# Substitutions in a nanobody directed at a *Gaiella* helix-turn-helix regulator

The target is a helix-turn-helix transcriptional regulator from *Gaiella* sp., or possibly one domain of it. The site considered here comprises its N-terminal helix, the adjoining loop residues and a helical stretch further along the chain.

Target sequence: MTSLLAEILEGEPLTERETEILEGVAEGETAVQTGRRLYLSSETVKGYRKRVIAKLGARNAPHAVAVAIRRGLLPLSPSGMHRPIPVQIRAHAGRAERSR

The binder is a 121-residue nanobody, numbered sequentially rather than by an antibody convention.

Starting sequence: QVQLVETGGGSVQAGDSLTLSCAASERIDSIDILGWYRQVPGKEREPVAALLVSSGRTNYADSVEGRFTISRDNAKNTMYLRMSSLKPEDTAVYYCAALRLGYDGIDPLYWGQGTQVTVSS

The two are predicted to dock like this:
């Protein structure tokens, strides 16, 4: 029951392959889509995702992306992660989500 | 598939040392994490020691930290738990375990059949 096994992985550096897997999560890819891009089965991708989550001490895959960005292990992609953002303005205060 | 067989259990006195062995049917290099668990009758199986194969990093339960040492011998496909300064509360069935992470999206944990350690006061 204990997370002793997950704890032993926490803090271990990501490999190049593991970084490529996490980049897929950051881009919104499914495990199948990442597997197609990296020539891996979707089951292998899911296994890598679990390992990355444990290494970063994250709760889930989205949290792992956030942790990796905070630590400089993944860049904020100025063009590669672009998605249209619905504009819904209720206050115009120059907040961080609107200043850039 | 990995098959694990524990040996080295027995009855000892408080303060004694004992080394458990776990022979694996596959080379240990194909395993990501090696571990030892123990179970007291009527309680859940609990982890006591783990070793990350890639780096040699170890982790221990607080109750055994400083007294137990996990190690391996790749040439013999064997892992060990050296237990020193044994206490009556260390009495349990000890199981070795092996885990392969990320291989097929499943975290299989292979278990041995267990070996009894009894520590008398």
């Amino acid at each position: 029951m204990t997370s002793l096994l997950a704890e032993i992985l926490e803090g271990e550096p990501l490999t190049e392959r593991e970084t490529e897997i996490l980049e897929g999560v950051a881009e919104g890819e499914t495990a199948v889509q990442t597997g197609r891009r990296l020539y891996l089965s979707s089951e292998t991708v899911k296994g890598y995702r679990k390992r990355v989550i444990a290494k970063l001490g994250a709760r889930n895959a989205p949290h792992a992306v956030a942790v990796a960005i905070r630590r400089g292990l993944l860049p904020l992609s100025p063009s590669g992660m672009h998605r249209p953002i619905p504009v819904q303005i209720r206050a115009h205060a120059g907040r961080a989500e609107r200043s850039r | 598939q990995v098959q694990l067989v524990e040996t080295g259990g027995g009855s000892v006195q408080a303060g004694d040392s004992l080394t458990l062995s776990c022979a694996a049917s596959e080379r240990i290099d194909s395993i990501d994490i090696l571990g030892w668990y123990r179970q007291v009758p009527g309680k859940e199986r609990e982890p006591v020691a783990a070793l990350l194969v890639s780096s040699g990093r170890t982790n221990y339960a607080d109750s055994v930290e400083g007294r137990f040492t996990i190690s391996r011998d790749n040439a013999k496909n064997t892992m060990y738990l050296r237990m020193s300064s044994l206490k009556p509360e260390d009495t349990a069935v000890y199981y070795c375990a092996a885990l392969r992470l990320g291989y097929d999206g499943i975290d299989p944990l292979y278990w041995g059949q267990g070996t009894q350690v009894t520590v008398s006061s």

All structures and outcomes below are computed, and none is a laboratory measurement. Each mutant is built on and compared with the current lead, initially the starting nanobody, whose position on the target is uncertain. Substitutions always refer to the binder.

## 1. L51F + Y103T

Neither Leu51 in CDR2 nor Tyr103 in CDR3 has a reliably assigned partner at the outset. The sequence containing L51F + Y103T is predicted to bind about as tightly as the start, which is retained. Phe51 grazes target Ile8, and Thr103 lies marginally against target Glu43 and Gly47. Such glancing contacts probably provide little anchorage.

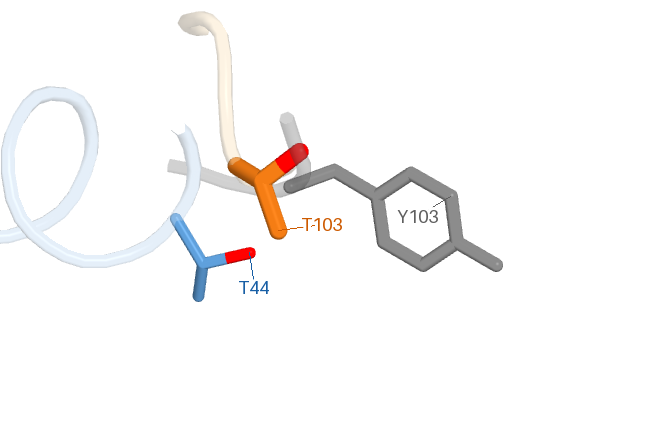
Y103T near target Thr44, with the old side chain gray, the new one orange and target residues blue, as in all close-ups. These views use one predicted model apiece and draw its polar contacts as dashes; the text counts only contacts that most of the models share.

## 2. I106L

Ile106 in CDR3 likewise has no defined contacts. With I106L in place, predicted binding rises, and this mutant becomes the current lead. Leu106 makes no persistent contact with the target, so direct interactions do not explain the gain. Moving the side-chain branch away from the backbone may give the loop more conformational latitude.

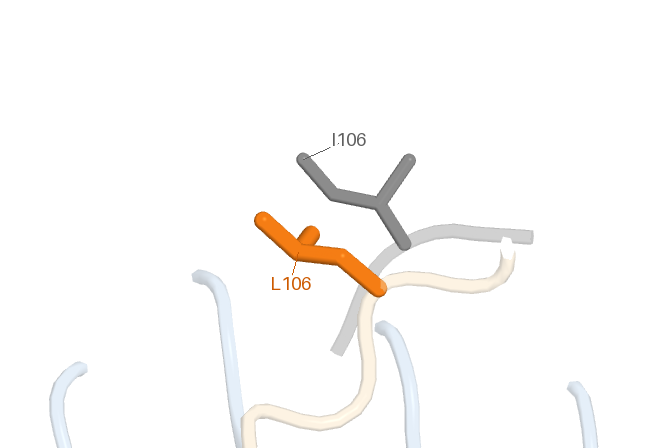
I106L, with the old binder laid onto the new pose and no target residue close enough to draw.

## 3. L52Y

Leu52 in CDR2 rests against target Ile8 and Glu12. It seems that L52Y, when placed in the current lead, is strongly unfavorable to predicted binding. The nanobody can no longer be placed reliably, perhaps because a long phenolic ring does not fit where the compact aliphatic side chain does.

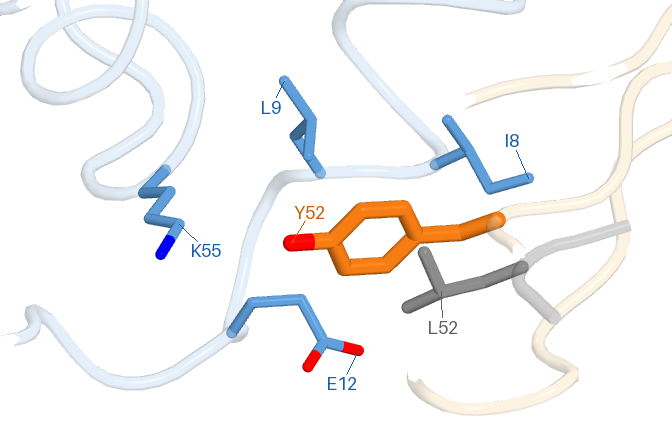
L52Y beside target Ile8, Leu9, Glu12 and Lys55.

## 4. R57N

Arg57 in CDR2 hydrogen-bonds to the backbone of target Ile8 and Glu10 and forms a salt bridge with Glu12. The sequence containing R57N is predicted to bind more loosely and is set aside. Asn57 only brushes Ile8 and Glu12, while binder Leu101 loses target Leu9 and binder Trp111 loses target Met1. The short, neutral amide apparently cannot reproduce arginine's polar contacts, a loss that matters in this lead.

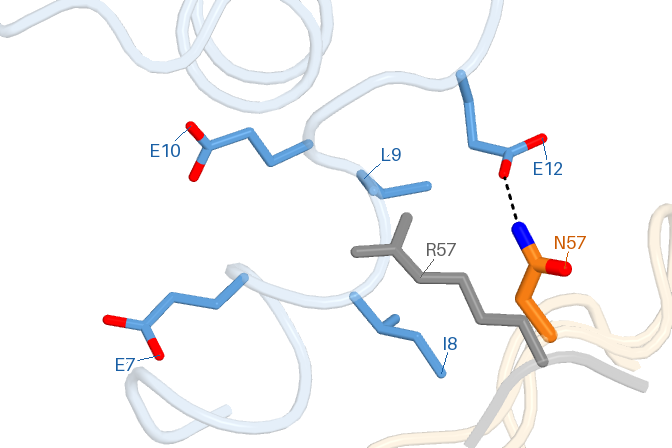
R57N beside target Glu7, Ile8, Leu9, Glu10 and Glu12.

## 5. G102Q

Gly102 in CDR3 hydrogen-bonds through its backbone to target Arg51. With G102Q in place, predicted binding falls, and the lead stands. The mutant has no dependable binding orientation. Glycine may permit a backbone turn, or a close approach to Arg51, that glutamine hinders.

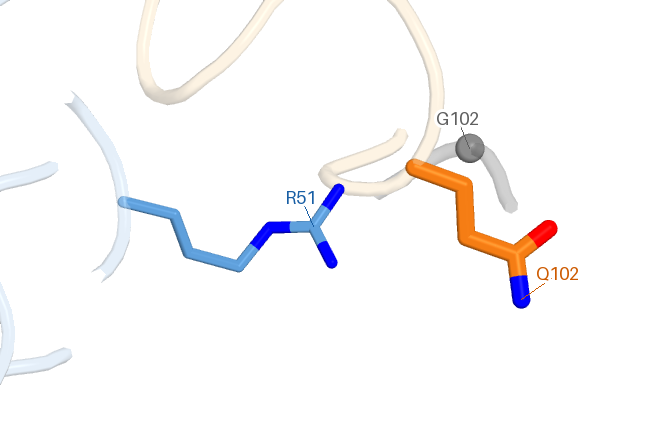
G102Q near target Arg51, with the mutant laid onto the earlier design's pose.

## 6. A50G + D107Q

Ala50 in CDR2 contacts target Leu4 and Ile8, while Asp107 in CDR3 forms a salt bridge with target Arg51. The pair A50G + D107Q appears unfavorable to computed binding and is not kept.

The pose shifts, leaving Gly50 just within reach of target Leu5 and Ile8, and Gln107 without a stable partner. Binder Asp32, Asn59 and Tyr103 gain contacts with target Arg51, Leu4 and Lys46, respectively, but binder Ile33 and Trp111 lose target Leu9 and Met1. Removal of either the methyl group or the charge could account for the decline.

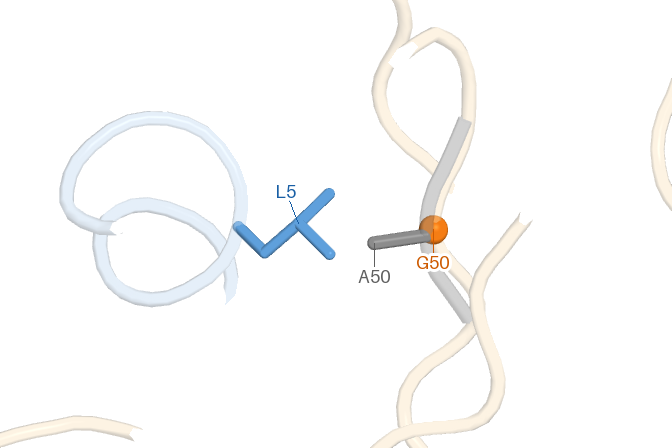
A50G near target Leu5, with the old binder laid onto the new pose.

## 7. L101G + Y103G

In CDR3, Leu101 lies against target Leu9 and Arg51, and the backbone of Tyr103 hydrogen-bonds to target Tyr48. The sequence containing L101G + Y103G is predicted to bind more tightly and becomes the current lead.

Gly101 merely skims Arg51, and Gly103 skims target Glu43, Thr44, Gly47 and Tyr48. The pose shifts, however: binder Asp32 forms a salt bridge with Arg51, binder Asn59 hydrogen-bonds to target Glu7, and binder Leu106 meets target Ala54. Binder Ile33 and Trp111 give up target Ile8 and Met1. A slimmer, more flexible loop may let the nanobody settle differently, although neither substitution can be credited alone.

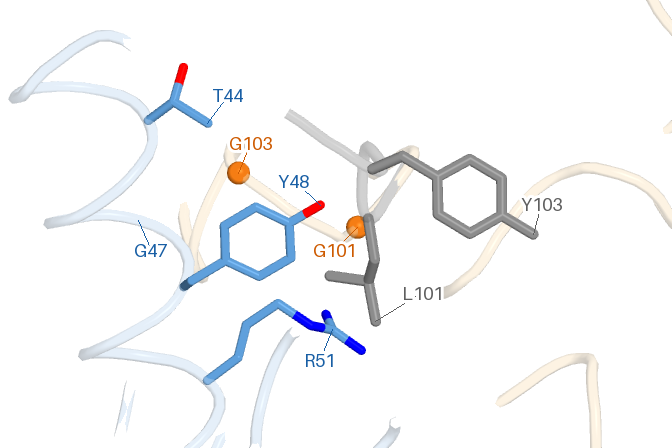
L101G + Y103G near target Thr44, Gly47, Tyr48 and Arg51, with the old binder laid onto the new pose.

## 8. I33T

Ile33 in CDR1 makes hydrophobic contact with target Leu5 and Leu9. With I33T in place, predicted binding stays roughly level, and the lead is unchanged. Thr33 keeps only Leu5, but binder Leu52 takes up Leu9 and the backbone of binder Gly105 hydrogen-bonds to target Arg51. These additions may offset the smaller nonpolar surface.

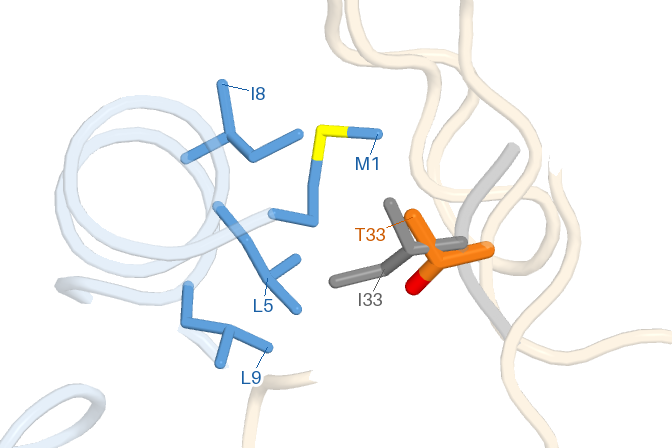
I33T beside target Met1, Leu5, Ile8 and Leu9.

## 9. R57N

In the current lead, Arg57 retains its bonds to the target Ile8 and Glu10 backbone and to Glu12, and also rests against Ile8. Here R57N seems largely inconsequential for predicted binding and is not adopted. Asn57 again only grazes Ile8 and Glu12, but this time no contacts are lost elsewhere. The rearranged interface may depend less on this arginine.

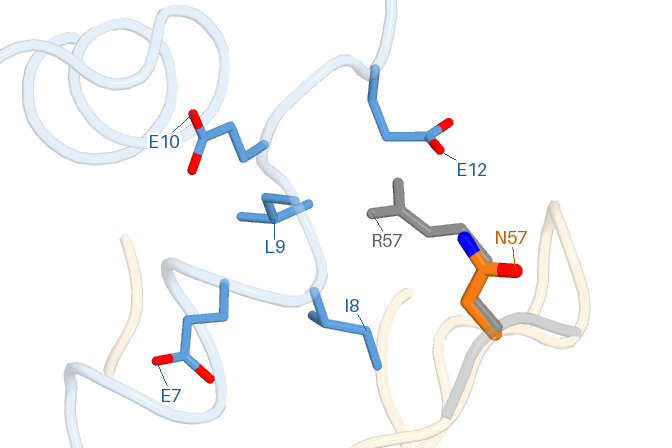
R57N in the current lead, beside target Glu7, Ile8, Leu9, Glu10 and Glu12.

## 10. G105E + L106F

In CDR3, Gly105 lightly touches target Gly47, Lys50 and Arg51, and Leu106 contacts target Ala54. The sequence containing G105E + L106F is predicted to bind far more loosely and is rejected. Neither new residue holds a lasting contact. The added bulk may displace this part of the loop, but the two effects cannot be separated.

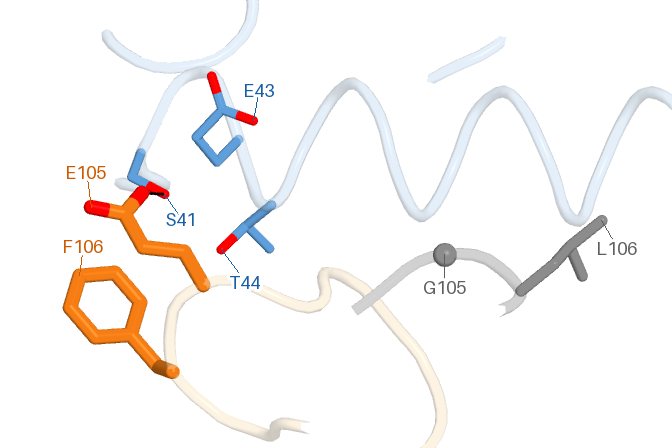
G105E + L106F near target Ser41, Glu43 and Thr44, with the old binder laid onto the new pose.

## 11. N59F

Asn59 in CDR2 hydrogen-bonds to target Glu7 and the Leu4 backbone while nestling against Leu4 and Ile8. With N59F in place, predicted binding falls sharply, and the lead stands. No reliable arrangement of the complex remains. Despite the nonpolar neighbors, the position probably needs a small hydrogen-bonding group, which a phenyl ring cannot supply.

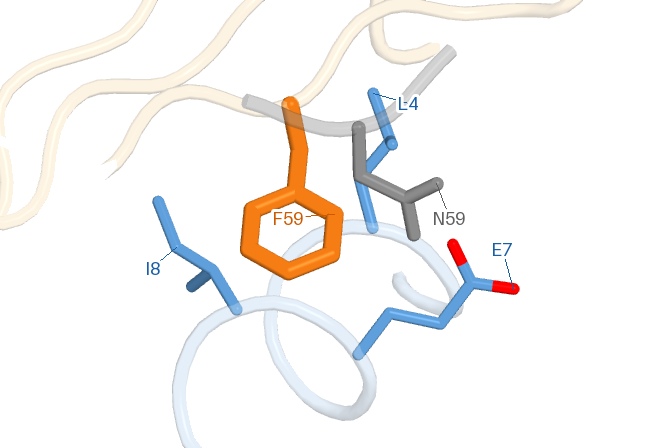
N59F beside target Leu4, Glu7 and Ile8.

## 12. P108L

Pro108 in CDR3 sits against target Leu5. P108L appears unfavorable to modelled binding and is not carried forward. Leu108 finds no consistent partner and binder Leu106 loses target Ala54, although binder Ile33 regains target Ile8. Proline's ring may both supply a contact and restrain the loop.

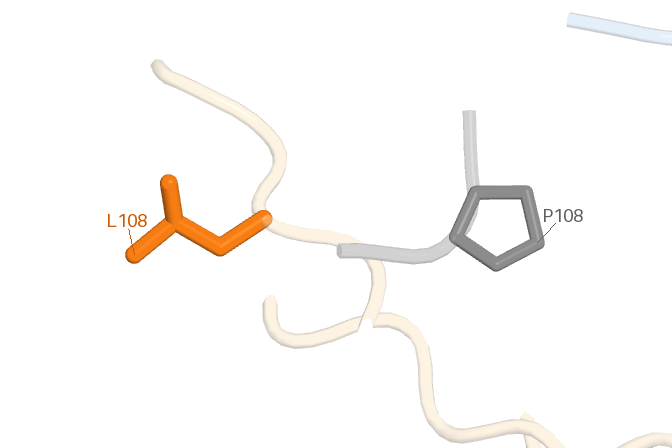
P108L, with the old binder laid onto the new pose and no target residue near enough to show.

## 13. N59R + G105S

Asn59 bonds to target Leu4 and Glu7, while Gly105 borders target Gly47, Lys50 and Arg51. The sequence containing N59R + G105S is predicted to bind more loosely, so the lead is retained. Arg59 still lies against target Leu4 and Ile8 but makes neither hydrogen bond. Ser105 only brushes Lys50, and binder Leu106 loses target Ala54. The result is consistent with a need for asparagine's geometry, though the serine may also contribute.

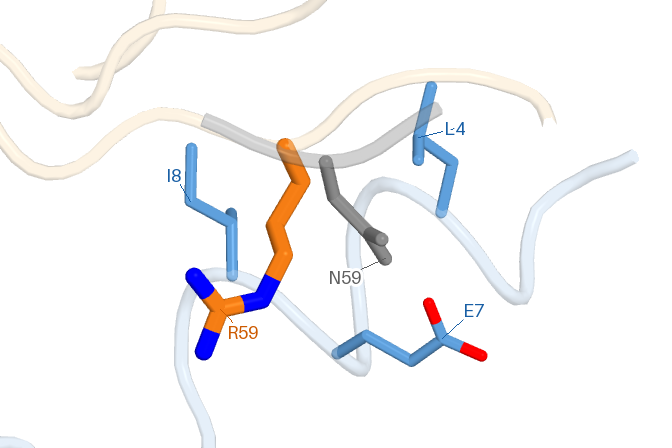
N59R beside target Leu4, Glu7 and Ile8.

## 14. G101E

Gly101 makes only marginal contact with target Arg51. With G101E in place, predicted binding rises, and the mutant becomes the current lead.

Glu101 itself still only grazes Arg51. Elsewhere, binder Ile33 regains target Ile8, binder Leu99 meets target Leu5, and the backbone of binder Arg100 hydrogen-bonds to Arg51, while binder Leu106 leaves target Ala54. A negative charge may suit this basic region, but the benefit seems to come mainly from a rearrangement of neighboring residues.

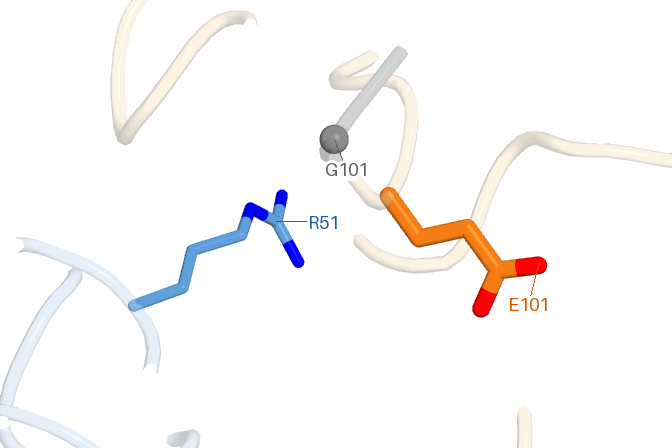
G101E near target Arg51.

## 15. E101D + G105E

Glu101 lies at the fringe of target Arg51, to which the Gly105 backbone now hydrogen-bonds. The combination E101D + G105E seems strongly unfavorable to predicted binding and is discarded.

Asp101 nevertheless forms a salt bridge with Arg51 and a hydrogen bond with target Tyr48, Glu105 pairs with target Lys50, and binder Leu106 contacts Arg51. However, the backbone bonds from binder residues 100 and 105 to Arg51 disappear. Exposed charge pairs may be poor replacements for that close backbone fit, though either substitution could be responsible.

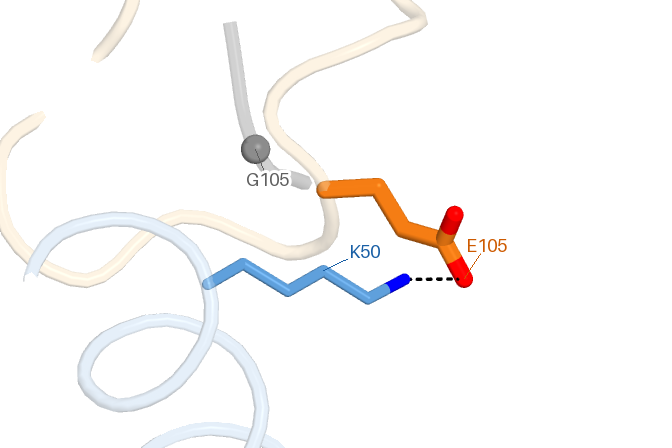
G105E near target Lys50, with the old binder laid onto the new pose.

## 16. D104E

Asp104 in CDR3 just reaches target Gly47. The sequence containing D104E is predicted to bind with essentially unchanged tightness and is not adopted. Glu104 keeps the same faint contact, while binder Leu99 loses target Leu5. An extra methylene with the same charge probably matters little at this peripheral position.

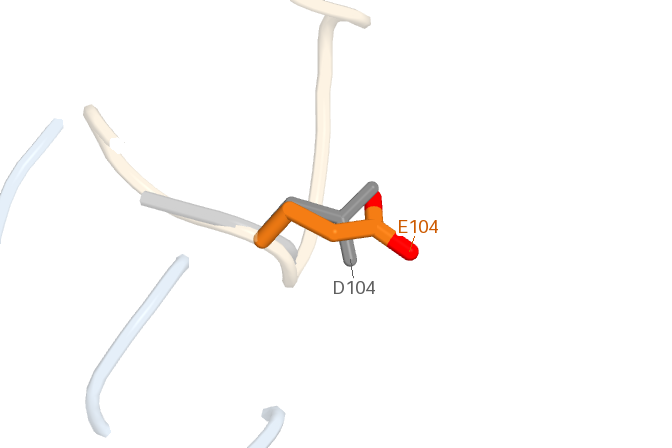
D104E, with no target residue close enough to draw.

## 17. T58R + D104E

Thr58 in CDR2 and Asp104 only skirt target Ile8 and Gly47, respectively. With T58R + D104E in place, predicted binding stays about level, and the lead is kept. Both new residues preserve those slight contacts. Since D104E alone is also neutral, position 58 appears to tolerate arginine without benefiting from it.

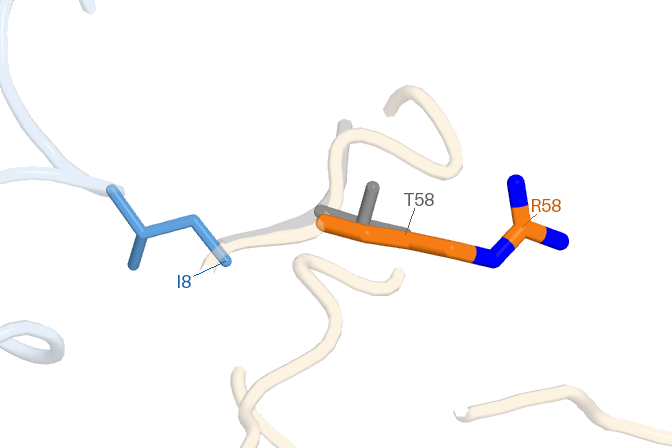
T58R near target Ile8.

## 18. G103K

Gly103 lies lightly along target Glu43, Thr44, Gly47 and Tyr48. G103K appears strongly unfavorable to computed binding and is rejected. Lys103 grazes only Thr44, and binder Ile33 loses target Ile8, although binder Asp107 gains a salt bridge with target Lys50. In this pose the loop may have little room for a long side chain, particularly a positive one near target Lys50 and Arg51.

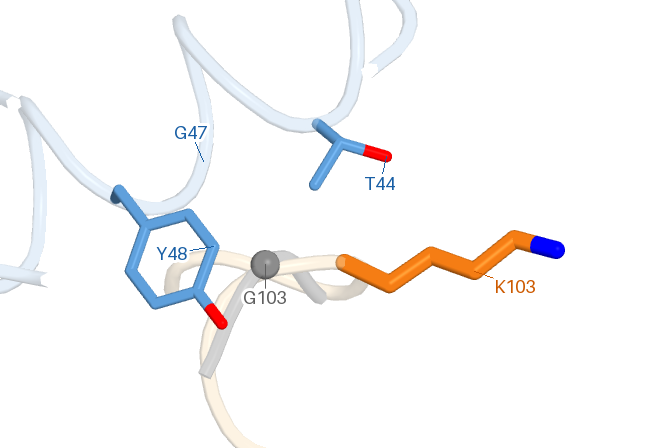
G103K beside target Thr44, Gly47 and Tyr48.

## 19. L106I

Leu106 now rests against target Leu5 and Ala6, and L106I restores the starting residue. The sequence containing L106I is predicted to bind far more loosely and is not kept.

Ile106 lies against target Lys50 and Arg51 instead. Binder Pro108 gains Leu5, but binder Ile33 loses target Ile8, binder Leu99 loses Leu5, and binder Arg100 loses its backbone bond to Arg51. As in mutant 2, leucine is preferred, which suggests that branching next to the backbone disturbs the loop.

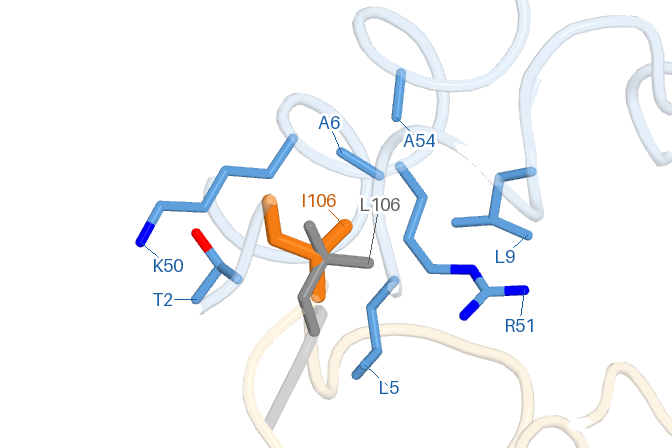
L106I among target Thr2, Leu5, Ala6, Leu9, Lys50, Arg51 and Ala54.

## The final design and the requirements of the site

The best design is mutant 14, which differs from the start by L101E + Y103G + I106L. It is predicted to bind far better than the starting nanobody, with a confidently modelled interface.

Final sequence: QVQLVETGGGSVQAGDSLTLSCAASERIDSIDILGWYRQVPGKEREPVAALLVSSGRTNYADSVEGRFTISRDNAKNTMYLRMSSLKPEDTAVYYCAALREGGDGLDPLYWGQGTQVTVSS

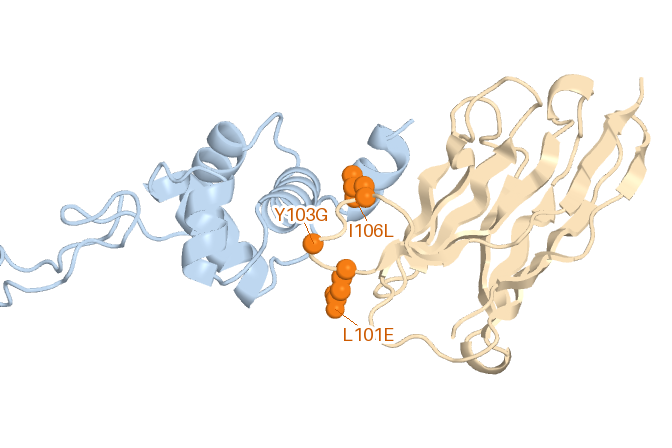
The final complex, with the target pale blue, the binder pale orange and side chains that differ from the start as orange spheres.

The predictions favor nonpolar coverage of the target's N-terminus. Binder Ile33 covers Leu5, Ile8 and Leu9, and framework Pro47 covers Met1, Leu4 and Leu5. Binder Leu52 meets Ile8 and Glu12, Leu99 meets Leu5, and Leu106 meets Leu5 and Ala6. Shape matters here: leucine is preferred to tyrosine at 52 and to isoleucine at 106, whereas position 33 tolerates threonine.

Polar contacts flank this patch. Binder Asn59 supplies a compact amide for target Glu7 and the Leu4 backbone, and binder Arg57 reaches the Ile8 and Glu10 backbone, although its importance depends on the lead. Target Arg51 is held by the carboxylate of binder Asp32 and the backbones of binder Arg100 and Gly105.

In CDR3, the predictions favor glutamate over glycine at 101, glycine at 102 and 103, and proline at 108. They also support keeping Gly105, though its replacements are only tested in pairs. Positions 58 and 104 accept the substitutions tried. They argue against aromatic rings at 52 and 59, lysine at 103, and new salt bridges obtained at the expense of the backbone bonds to target Arg51.